# Mutating a minibinder against a TIR domain-containing protein

The target is a TIR domain-containing protein from Alphaproteobacteria.

Target sequence: MDEQVYDIFITHAWRYHDDWTRLSDLLDATLKSSWRNFSVPWYDPGLDPNTEVGRQRVHLWLEQQIAPTCAVILLSSVFESKSARKWILLEVEMARKYGKRIIGLPAHGAEAMMPEAAELVDLRVGWDATQIVAALPAPEPAASPLR

Starting minibinder: RAELERRAREALERGQLNYAVLVLLIEEYFPPEAARAAIARIDALWPEYAGTPEGRFELLMKVVGEF

This is the structural model for those sequences.
Amino acid sequence: MDEQVYDIFITHAWRYHDDWTRLSDLLDATLKSSWRNFSVPWYDPGLDPNTEVGRQRVHLWLEQQIAPTCAVILLSSVFESKSARKWILLEVEMARKYGKRIIGLPAHGAEAMMPEAAELVDLRVGWDATQIVAALPAPEPAASPLR
Amino acid sequence: RAELERRAREALERGQLNYAVLVLLIEEYFPPEAARAAIARIDALWPEYAGTPEGRFELLMKVVGEF
Repeated sequence: MDEQVYDIFITHAWRYHDDWTRLSDLLDATLKSSWRNFSVPWYDPGLDPNTEVGRQRVHLWLEQQIAPTCAVILLSSVFESKSARKWILLEVEMARKYGKRIIGLPAHGAEAMMPEAAELVDLRVGWDATQIVAALPAPEPAASPLR
Repeated sequence: RAELERRAREALERGQLNYAVLVLLIEEYFPPEAARAAIARIDALWPEYAGTPEGRFELLMKVVGEF
């Protein structure tokens, strides 16, 4: 009996954000062990995109996190600062490089994503477990990390 | 190893102890061959332990103790 595991990257600024935690909790309650969260919400000063070494490390880091996933979830609420937006755009670029579905979620309590974020996603869902899971593509059987 | 456990517990308390964090901690504190083996153990045991954040902490401590 094959159980499918959804490997998901959730966009974030390099710091803690309430919606990232809310979504993580929602997916834990809904999917339990049938998903793996590939996003790391920690600040790492060694990932500086303004240096050549830092840019290379950022691309490798994002590739390692995004390439093995089945989907990327973009949180509209992370568009609060210009530095967060630049980071999110790198995440979107990597998702597109690997053909990952980008699913948009509005800020919790908002009716819609901010327009700039909405332009980046393939489809939009609400804060409803059924809608979110229905938007996920079927997991790939060979979704092992690229290591 | 005490620092790995401390960081894992902090992540658990913040609701951040997820798959990527487990992998990052293992890769940071173990040499590459041991890290690869530990990650393979994480993957194999994931269904049994990882349905809750506390289970993910248990899983990490179990695997770290094997290496």

All structures and binding effects here are computed rather than measured, so they may be mistaken.

## Step 1: G15D+Q16R+P53E

The starting design is our first incumbent, the design to beat. Its Q16 rests against target P41 and hydrogen-bonds to W42, while its G15 and P53 graze target W20 and D28, respectively.

The combined change seems to hurt predicted binding. R16 only brushes target W20, D15 finds no lasting partner, and E53 sits near target D28. Lost contacts and repulsion between like charges probably both contribute.

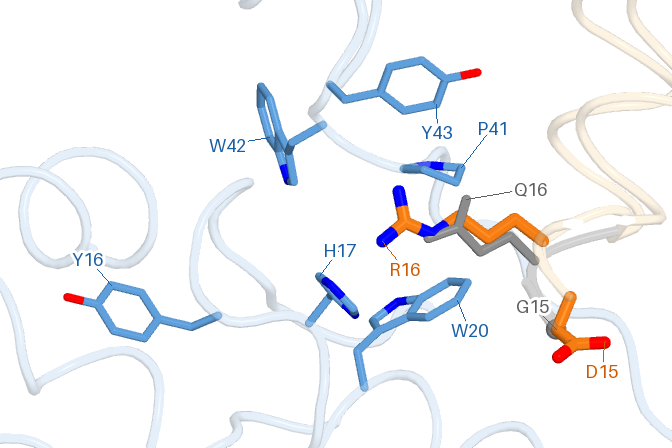
Q16R and G15D near target W20, P41 and W42, with old side chains gray, new ones orange and target residues blue. Dashes in these pictures mark polar contacts in a single prediction; the text follows the consensus of the predictions, so the two can differ.

## Step 2: N18R+L24H+I39L

Binder N18 lies against target N37 and hydrogen-bonds to the S39 backbone. Binder L24 contacts target W42, and binder I39 skims target R147.

In the model, these mutations render the binder far less sticky toward the target. No reliable placement emerges, so we cannot read new contacts. Arginine may be too long to reproduce asparagine's backbone bond.

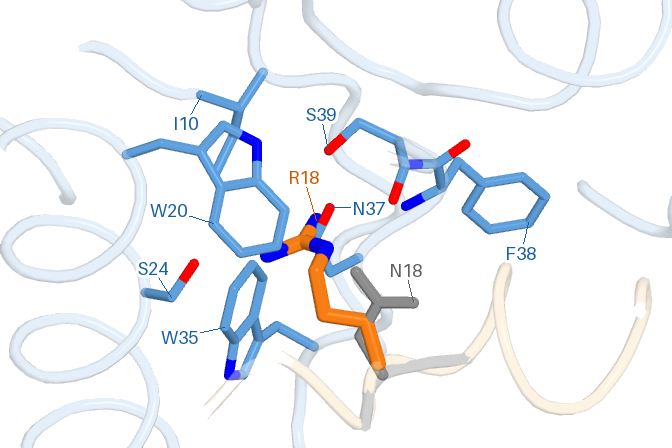
N18R, overlaid on the incumbent's pose, near target W20, N37 and S39.

## Step 3: N18Y+E27F+D43E

Alongside N18, with its bond to target S39, this step changes binder D43, which forms a salt bridge with target R36, and binder E27, which grazes target R147.

The variant is predicted to be much less able to bind. Its position on the target is uncertain, leaving the cause open. Even keeping the negative charge at binder position 43 does not safeguard this combination.

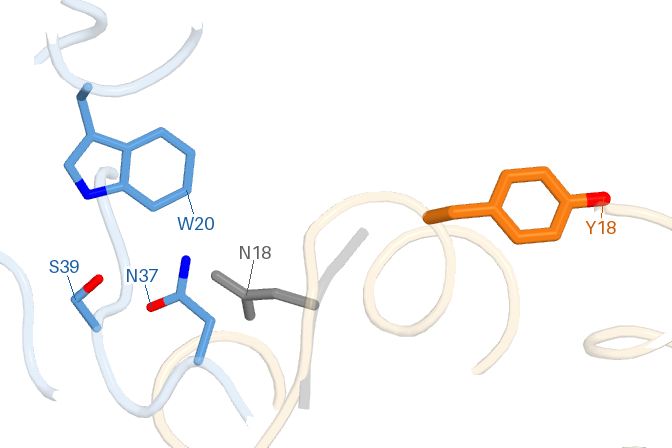
N18Y, overlaid on the incumbent's pose, near target W20, N37 and S39.

## Step 4: R7M+R14P+A50I+R56Q

Binder R56 makes a salt bridge with target D28. The other contacts are faint: binder R7 with target W42, R14 with target Y16, and A50 with target K32 and S33.

Together, these mutations are predicted to be strongly detrimental to binding. The complex is poorly defined. Glutamine cannot supply the bridge's positive charge, and proline may disturb the binder's first helix.

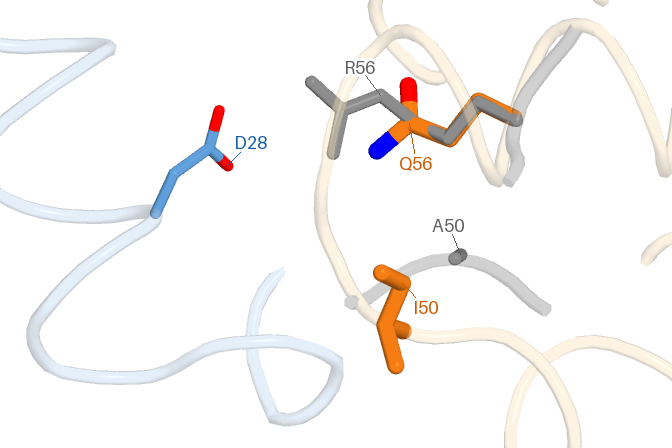
A50I and R56Q, overlaid on the incumbent's pose, with target D28.

## Step 5: Q16E+Y19F+V21H+E27K

In the binder's second helix, Y19 leans on target R36 and F38, V21 meets target W42, and E27 brushes target R147. Loop residue Q16 of the binder touches target P41 and W42.

This change seems to hurt predicted binding badly, and no dependable arrangement appears. Putting a charge and a polar histidine beside the target's tryptophan could be costly, but neither is tested alone.

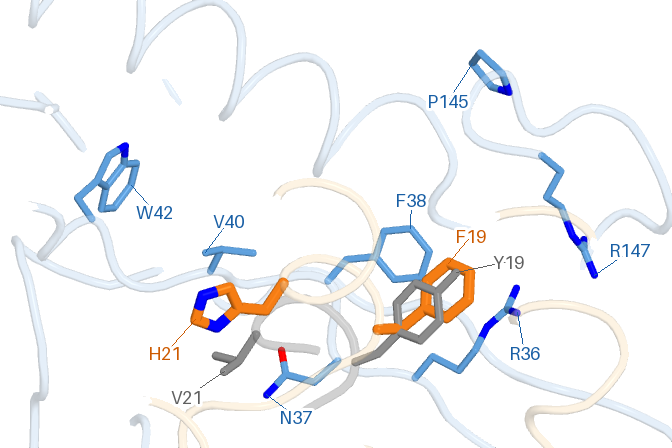
Y19F and V21H near target R36, F38, V40 and W42.

## Step 6: R7V+N18L+A20L+E27R

Binder A20 shares a backbone-to-backbone hydrogen bond with target N37 and nestles against F38 and S39. Binder N18 bonds to target S39, while R7 and E27 are peripheral.

The set renders the modelled binder much less sticky, with no trustworthy docking position. Leucine has no side-chain hydrogen-bonding group to replace asparagine's, and extra bulk at position 20 may hinder the close backbone approach.

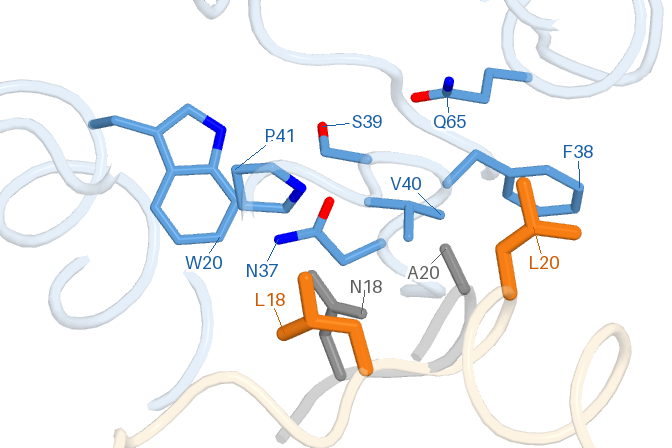
A20L and N18L near target N37, F38, S39 and V40.

## Step 7: A11M+Y19F+L24M+P47Y

Binder Y19 contacts target R36 and F38, and binder L24 contacts target W42. Binder A11 and P47 lightly touch target W42 and S33, respectively.

We expect this variant to be less able to bind. Its placement is unresolved, so contacts offer no explanation. Y19F has now appeared in two losing sets, but its companions could be responsible each time.

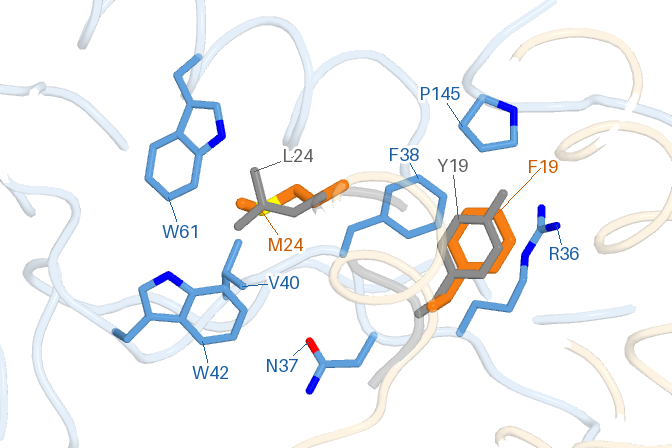
Y19F and L24M near target R36, F38, W42 and W61.

## Step 8: N18Q+L24K+R56E

These mutations replace binder N18, bonded to the target S39 backbone, binder L24, against target W42, and binder R56, paired with target D28.

The trio is predicted to be highly detrimental to binding, and the model cannot settle on a complex. In the incumbent's geometry, E56 would face a like charge and K24 would bring a charge to a hydrophobic contact. Either might matter.

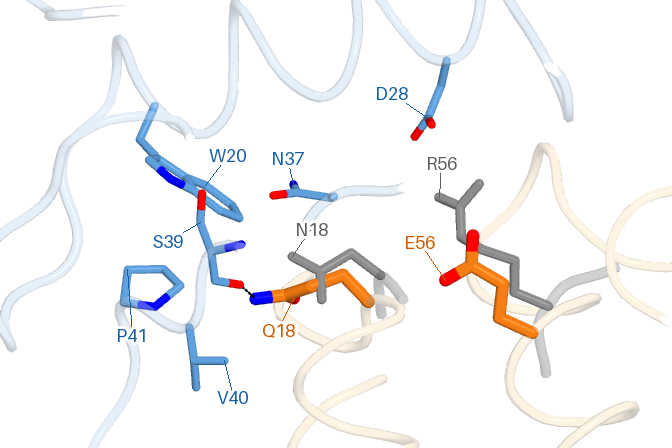
N18Q and R56E with target D28, N37 and S39.

## Step 9: V21Y+A50Y+G51I

Binder V21 sits against target W42. Binder A50 and G51 both skirt target K32 and S33, and G51 also skirts target D28.

The change seems to hurt greatly in the prediction, which gives no credible binding geometry. All three replacements are larger, so crowding is plausible. A light contact does not necessarily mean there is room to grow.

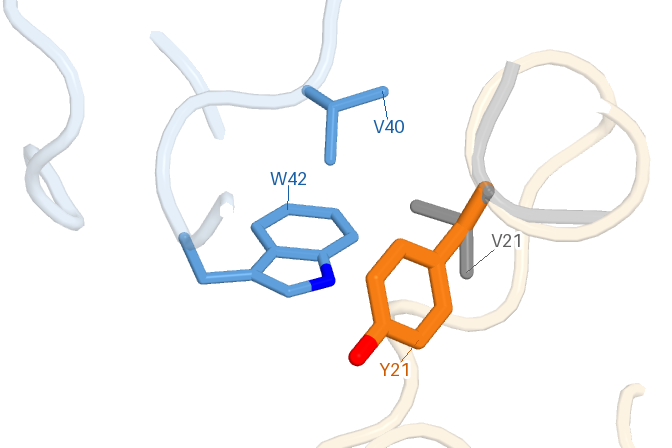
V21Y near target V40 and W42.

## Step 10: Y19F+V21M+D43V+A50G

Binder Y19 lies on target R36 and F38, and binder V21 on target W42. Binder D43 holds the salt bridge to target R36, while A50 grazes target K32 and S33.

In the model, these mutations render the binder stickier, and the variant becomes the incumbent. F19 keeps tyrosine's partners and adds target L146. V43 gives up the bridge and meets target A143 and L146. M21 only brushes target V40 and W42, and G50 stays peripheral.

Elsewhere, binder P47 gains target E3, Q16 loses its hydrogen bond to target W42, and A20 loses contact with target S39. A hydrophobic patch around target L146 may outweigh these losses, though no single mutation can claim the gain.

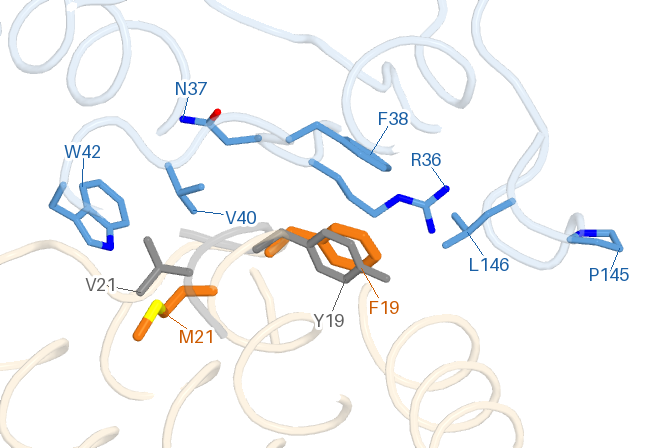
Y19F and V21M near target R36, F38, V40, W42 and L146.

## Step 11: F19M+A20D+L24Y+E28D

In the new incumbent, F19 contacts target R36, F38 and L146, and A20 bonds to the target N37 backbone. Binder L24 now lies against target Y43 and W61, with binder E28 grazing target Y43.

This variant is expected to be far less able to bind, and its docking is indeterminate. Removing the aromatic ring and placing a charge beside the paired backbones are both possible causes.

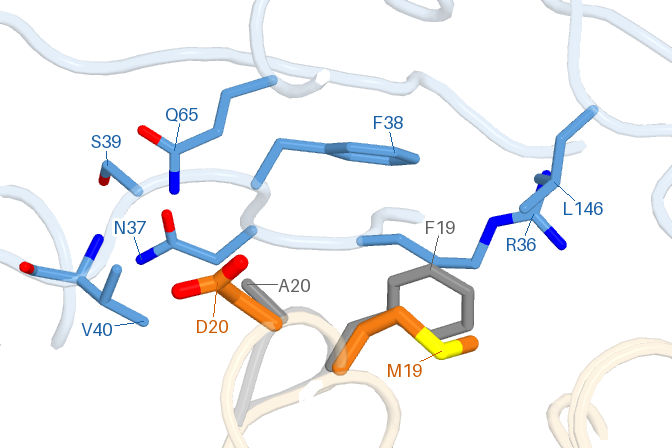
A20D and F19M, overlaid on the incumbent's pose, near target N37, F38 and L146.

## Step 12: F19I+W46Q+P47K+R56K

Binder W46 rests on target S33 and R36 and hydrogen-bonds to the S33 and W35 backbones. Binder P47 touches target E3 and bonds through its backbone to target S33. Binder F19 and R56 engage the target's F38 patch and D28, respectively.

These mutations are predicted to be severely detrimental to binding. No clear complex forms in the model. Lysine preserves the charge at position 56, but losing two aromatic surfaces may be too much.

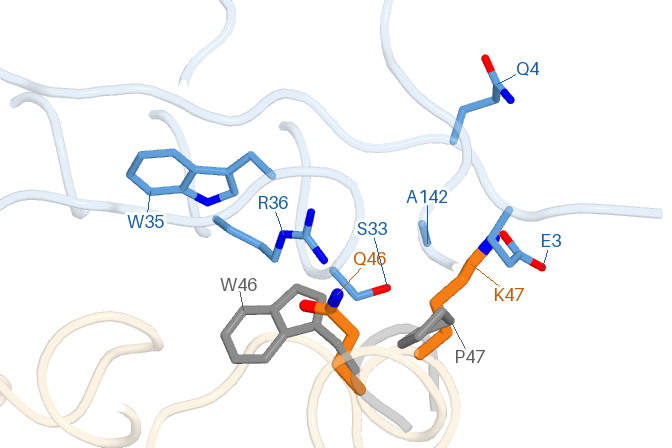
P47K and W46Q, overlaid on the incumbent's pose, near target E3, S33, W35 and R36.

## Step 13: Q16A+F19L+A20P+R56Y

Binder Q16 touches target W42, and F19 covers target R36, F38 and L146. Binder A20 pairs with the target N37 backbone, and R56 with target D28.

The change seems to hurt predicted binding sharply, leaving the placement in doubt. Proline lacks a backbone NH and could disrupt the pairing with target N37, while tyrosine cannot form the salt bridge.

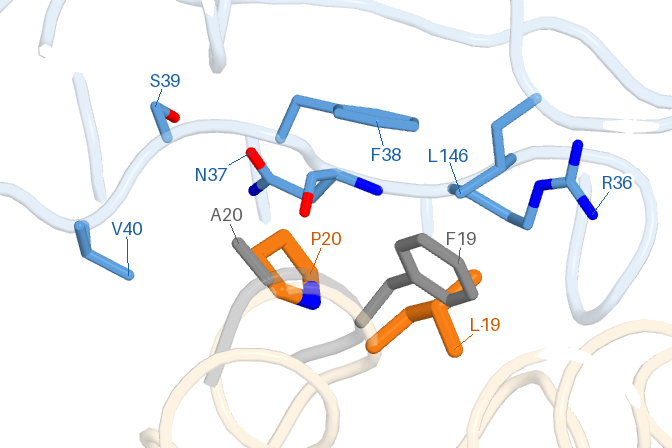
A20P and F19L, overlaid on the incumbent's pose, near target N37, F38 and L146.

## Step 14: F19Y+A20Q+M21V+P47R

This step restores the starting residues at binder F19, beside target L146, and M21, near target V40 and W42. It also replaces binder A20, bonded to target N37, and P47, next to target E3 and S33.

The set renders the modelled binder far less sticky, with no convincing fit. Both restored residues were compatible with the starting complex, so the new glutamine and arginine, or the combination, are suspects.

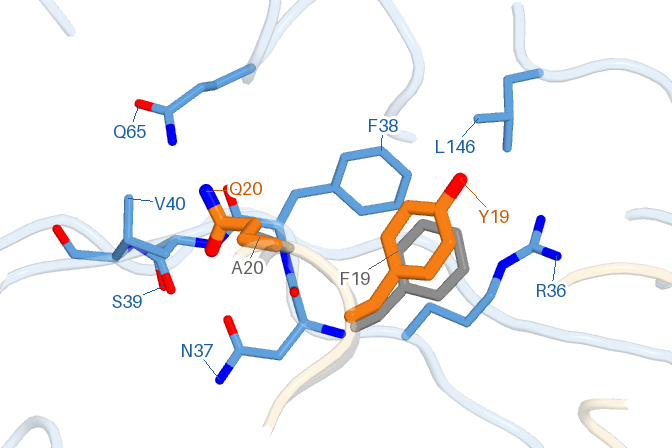
F19Y and A20Q, overlaid on the incumbent's pose, near target N37, F38 and L146.

## Step 15: N18Y+I39V+W46Y

Binder N18 contacts target N37 and W42 and bonds to the S39 backbone. Binder W46 bonds to the target S33 and W35 backbones, and I39 skims target L146.

The variant is predicted to be less able to bind. Y18 fits against target W20, N37 and S39, bonding to the S39 and V40 backbones, so a large residue can be accommodated here. V39 still skims target L146. Y46 stays against target S33 and R36 but loses tryptophan's hydrogen bonding, a likely cost.

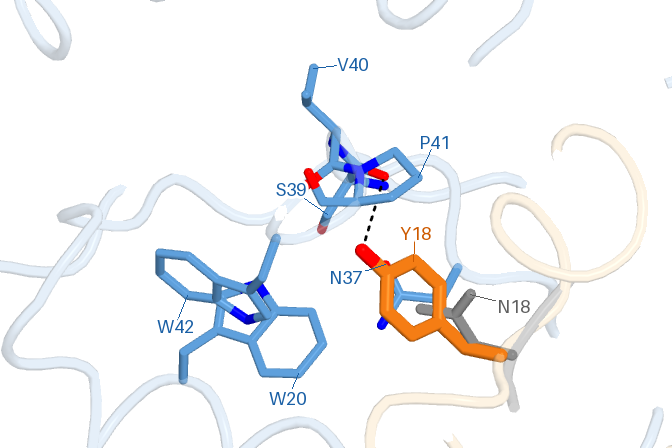
N18Y near target W20, N37, S39 and V40.

## Step 16: E10R+A20G+E27R

Binder A20 touches target F38 and pairs with the N37 backbone. Binder E10 and E27 have no lasting target contacts.

Applied together, these mutations are predicted to be beneficial for binding, and the variant takes over as incumbent. G20 keeps the backbone bond but loses target F38. R10 remains unengaged, and R27 grazes target Q64.

Nearby, binder N18 gains a bond to the target N37 backbone, Q16 meets target Y16, and M21 settles against target V40. Glycine may let this segment sit closer, although the shift toward positive charge could also help.

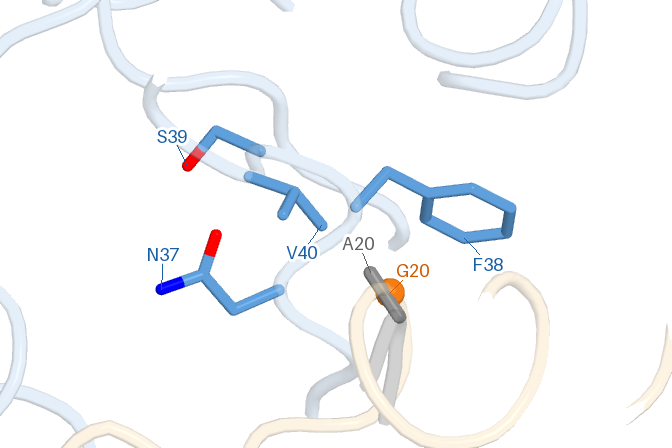
A20G beside target N37, F38, S39 and V40.

## Step 17: Q16H+V43I+W46F

Binder Q16 contacts target Y16, V43 contacts target L146, and W46 bonds to the target S33 and W35 backbones.

This change seems to hurt predicted binding. H16 retains target Y16, I43 adds target A143, and binder I39 now rests on target L146. However, F46 keeps only the packing against target S33 and R36, and binder N18 loses its bond to target N37. As in step 15, an aromatic ring alone appears not to replace tryptophan's indole NH.

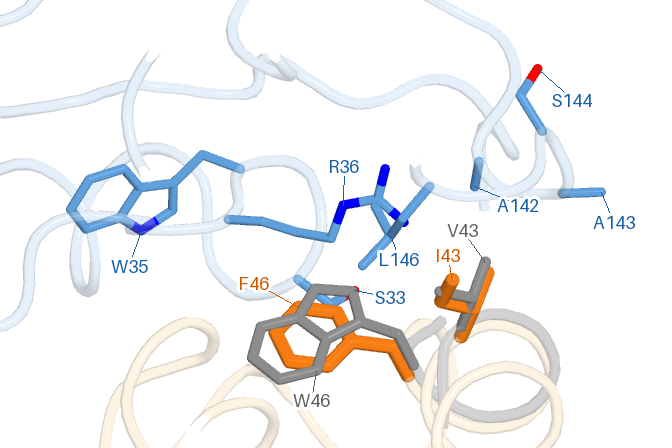
V43I and W46F near target S33, W35, R36, A143 and L146.

## Step 18: G20Q+V43K+P47R

Binder G20 pairs with the target N37 backbone, V43 lies against target L146, and P47 contacts target E3 and S33.

In the model, these mutations render the binder less sticky. Q20 keeps the backbone bond and reaches target F38, V40 and Q65, so size alone does not exclude it. R47 keeps the S33 bond, meets target V5 and bonds to S34, while binder Q16 regains target W42.

But K43 merely brushes target R36, binder F19 loses target L146, and binder N18 loses its bond to target N37. Breaking up the hydrophobic patch probably outweighs the added contacts.

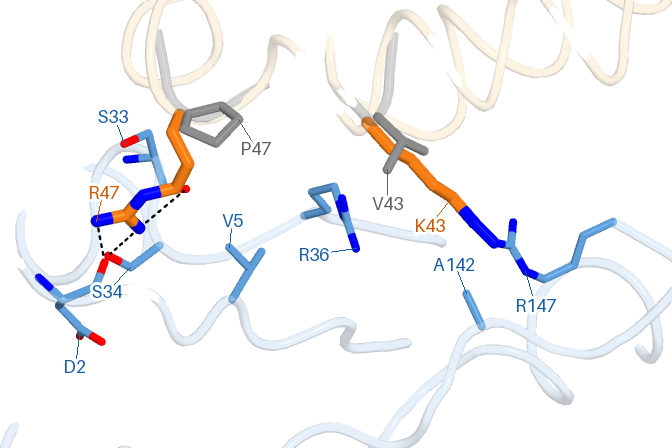
P47R and V43K near target V5, S33, S34 and R36.

## The resulting design

The best design is the incumbent from step 16, carrying E10R+Y19F+A20G+V21M+E27R+D43V+A50G. It is predicted to bind far better than the start, with a confidently modelled interface.

Final sequence: RAELERRARRALERGQLNFGMLVLLIREYFPPEAARAAIARIVALWPEYGGTPEGRFELLMKVVGEF

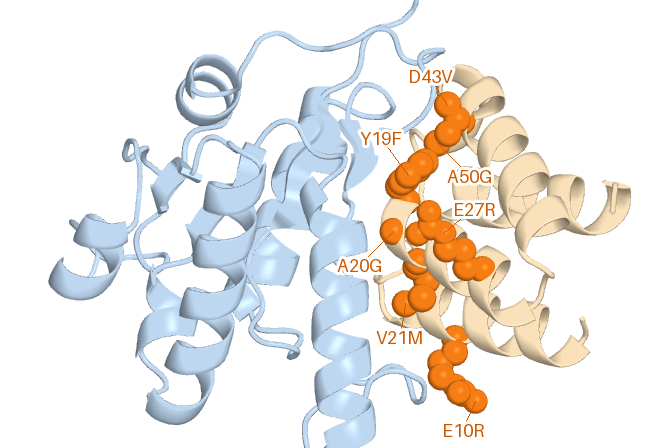
The whole final complex, with the target pale blue, the binder pale orange and side chains that differ from the start as orange spheres.

## What this target wants

The predictions favor a binder that hydrogen-bonds to the target's exposed backbone from S33 to S39. Asparagine at binder position 18 reaches target N37 and S39, and a small residue at 20, glycine in the best design, pairs with target N37. Tryptophan at 46 supplies both a broad surface and bonding to target S33 and W35, with binder P47 alongside.

They also favor hydrophobic side chains around these bonds: binder F19 on target R36, F38 and L146, V43 on target L146, M21 on target V40, and L24 on target W61. Binder Q16 adds contact with target Y16, and R56 supplies the positive partner for target D28. Binder E28 remains near target D44, a possible repulsion left unresolved.

The predictions argue against acidic residues facing target D28, charged residues at the hydrophobic contacts, larger residues at binder position 20, and replacing binder N18, L24, W46 or R56. Because every step combines mutations, these preferences are inferences: Y19F and E27R each appear in losing sets as well as in the best design.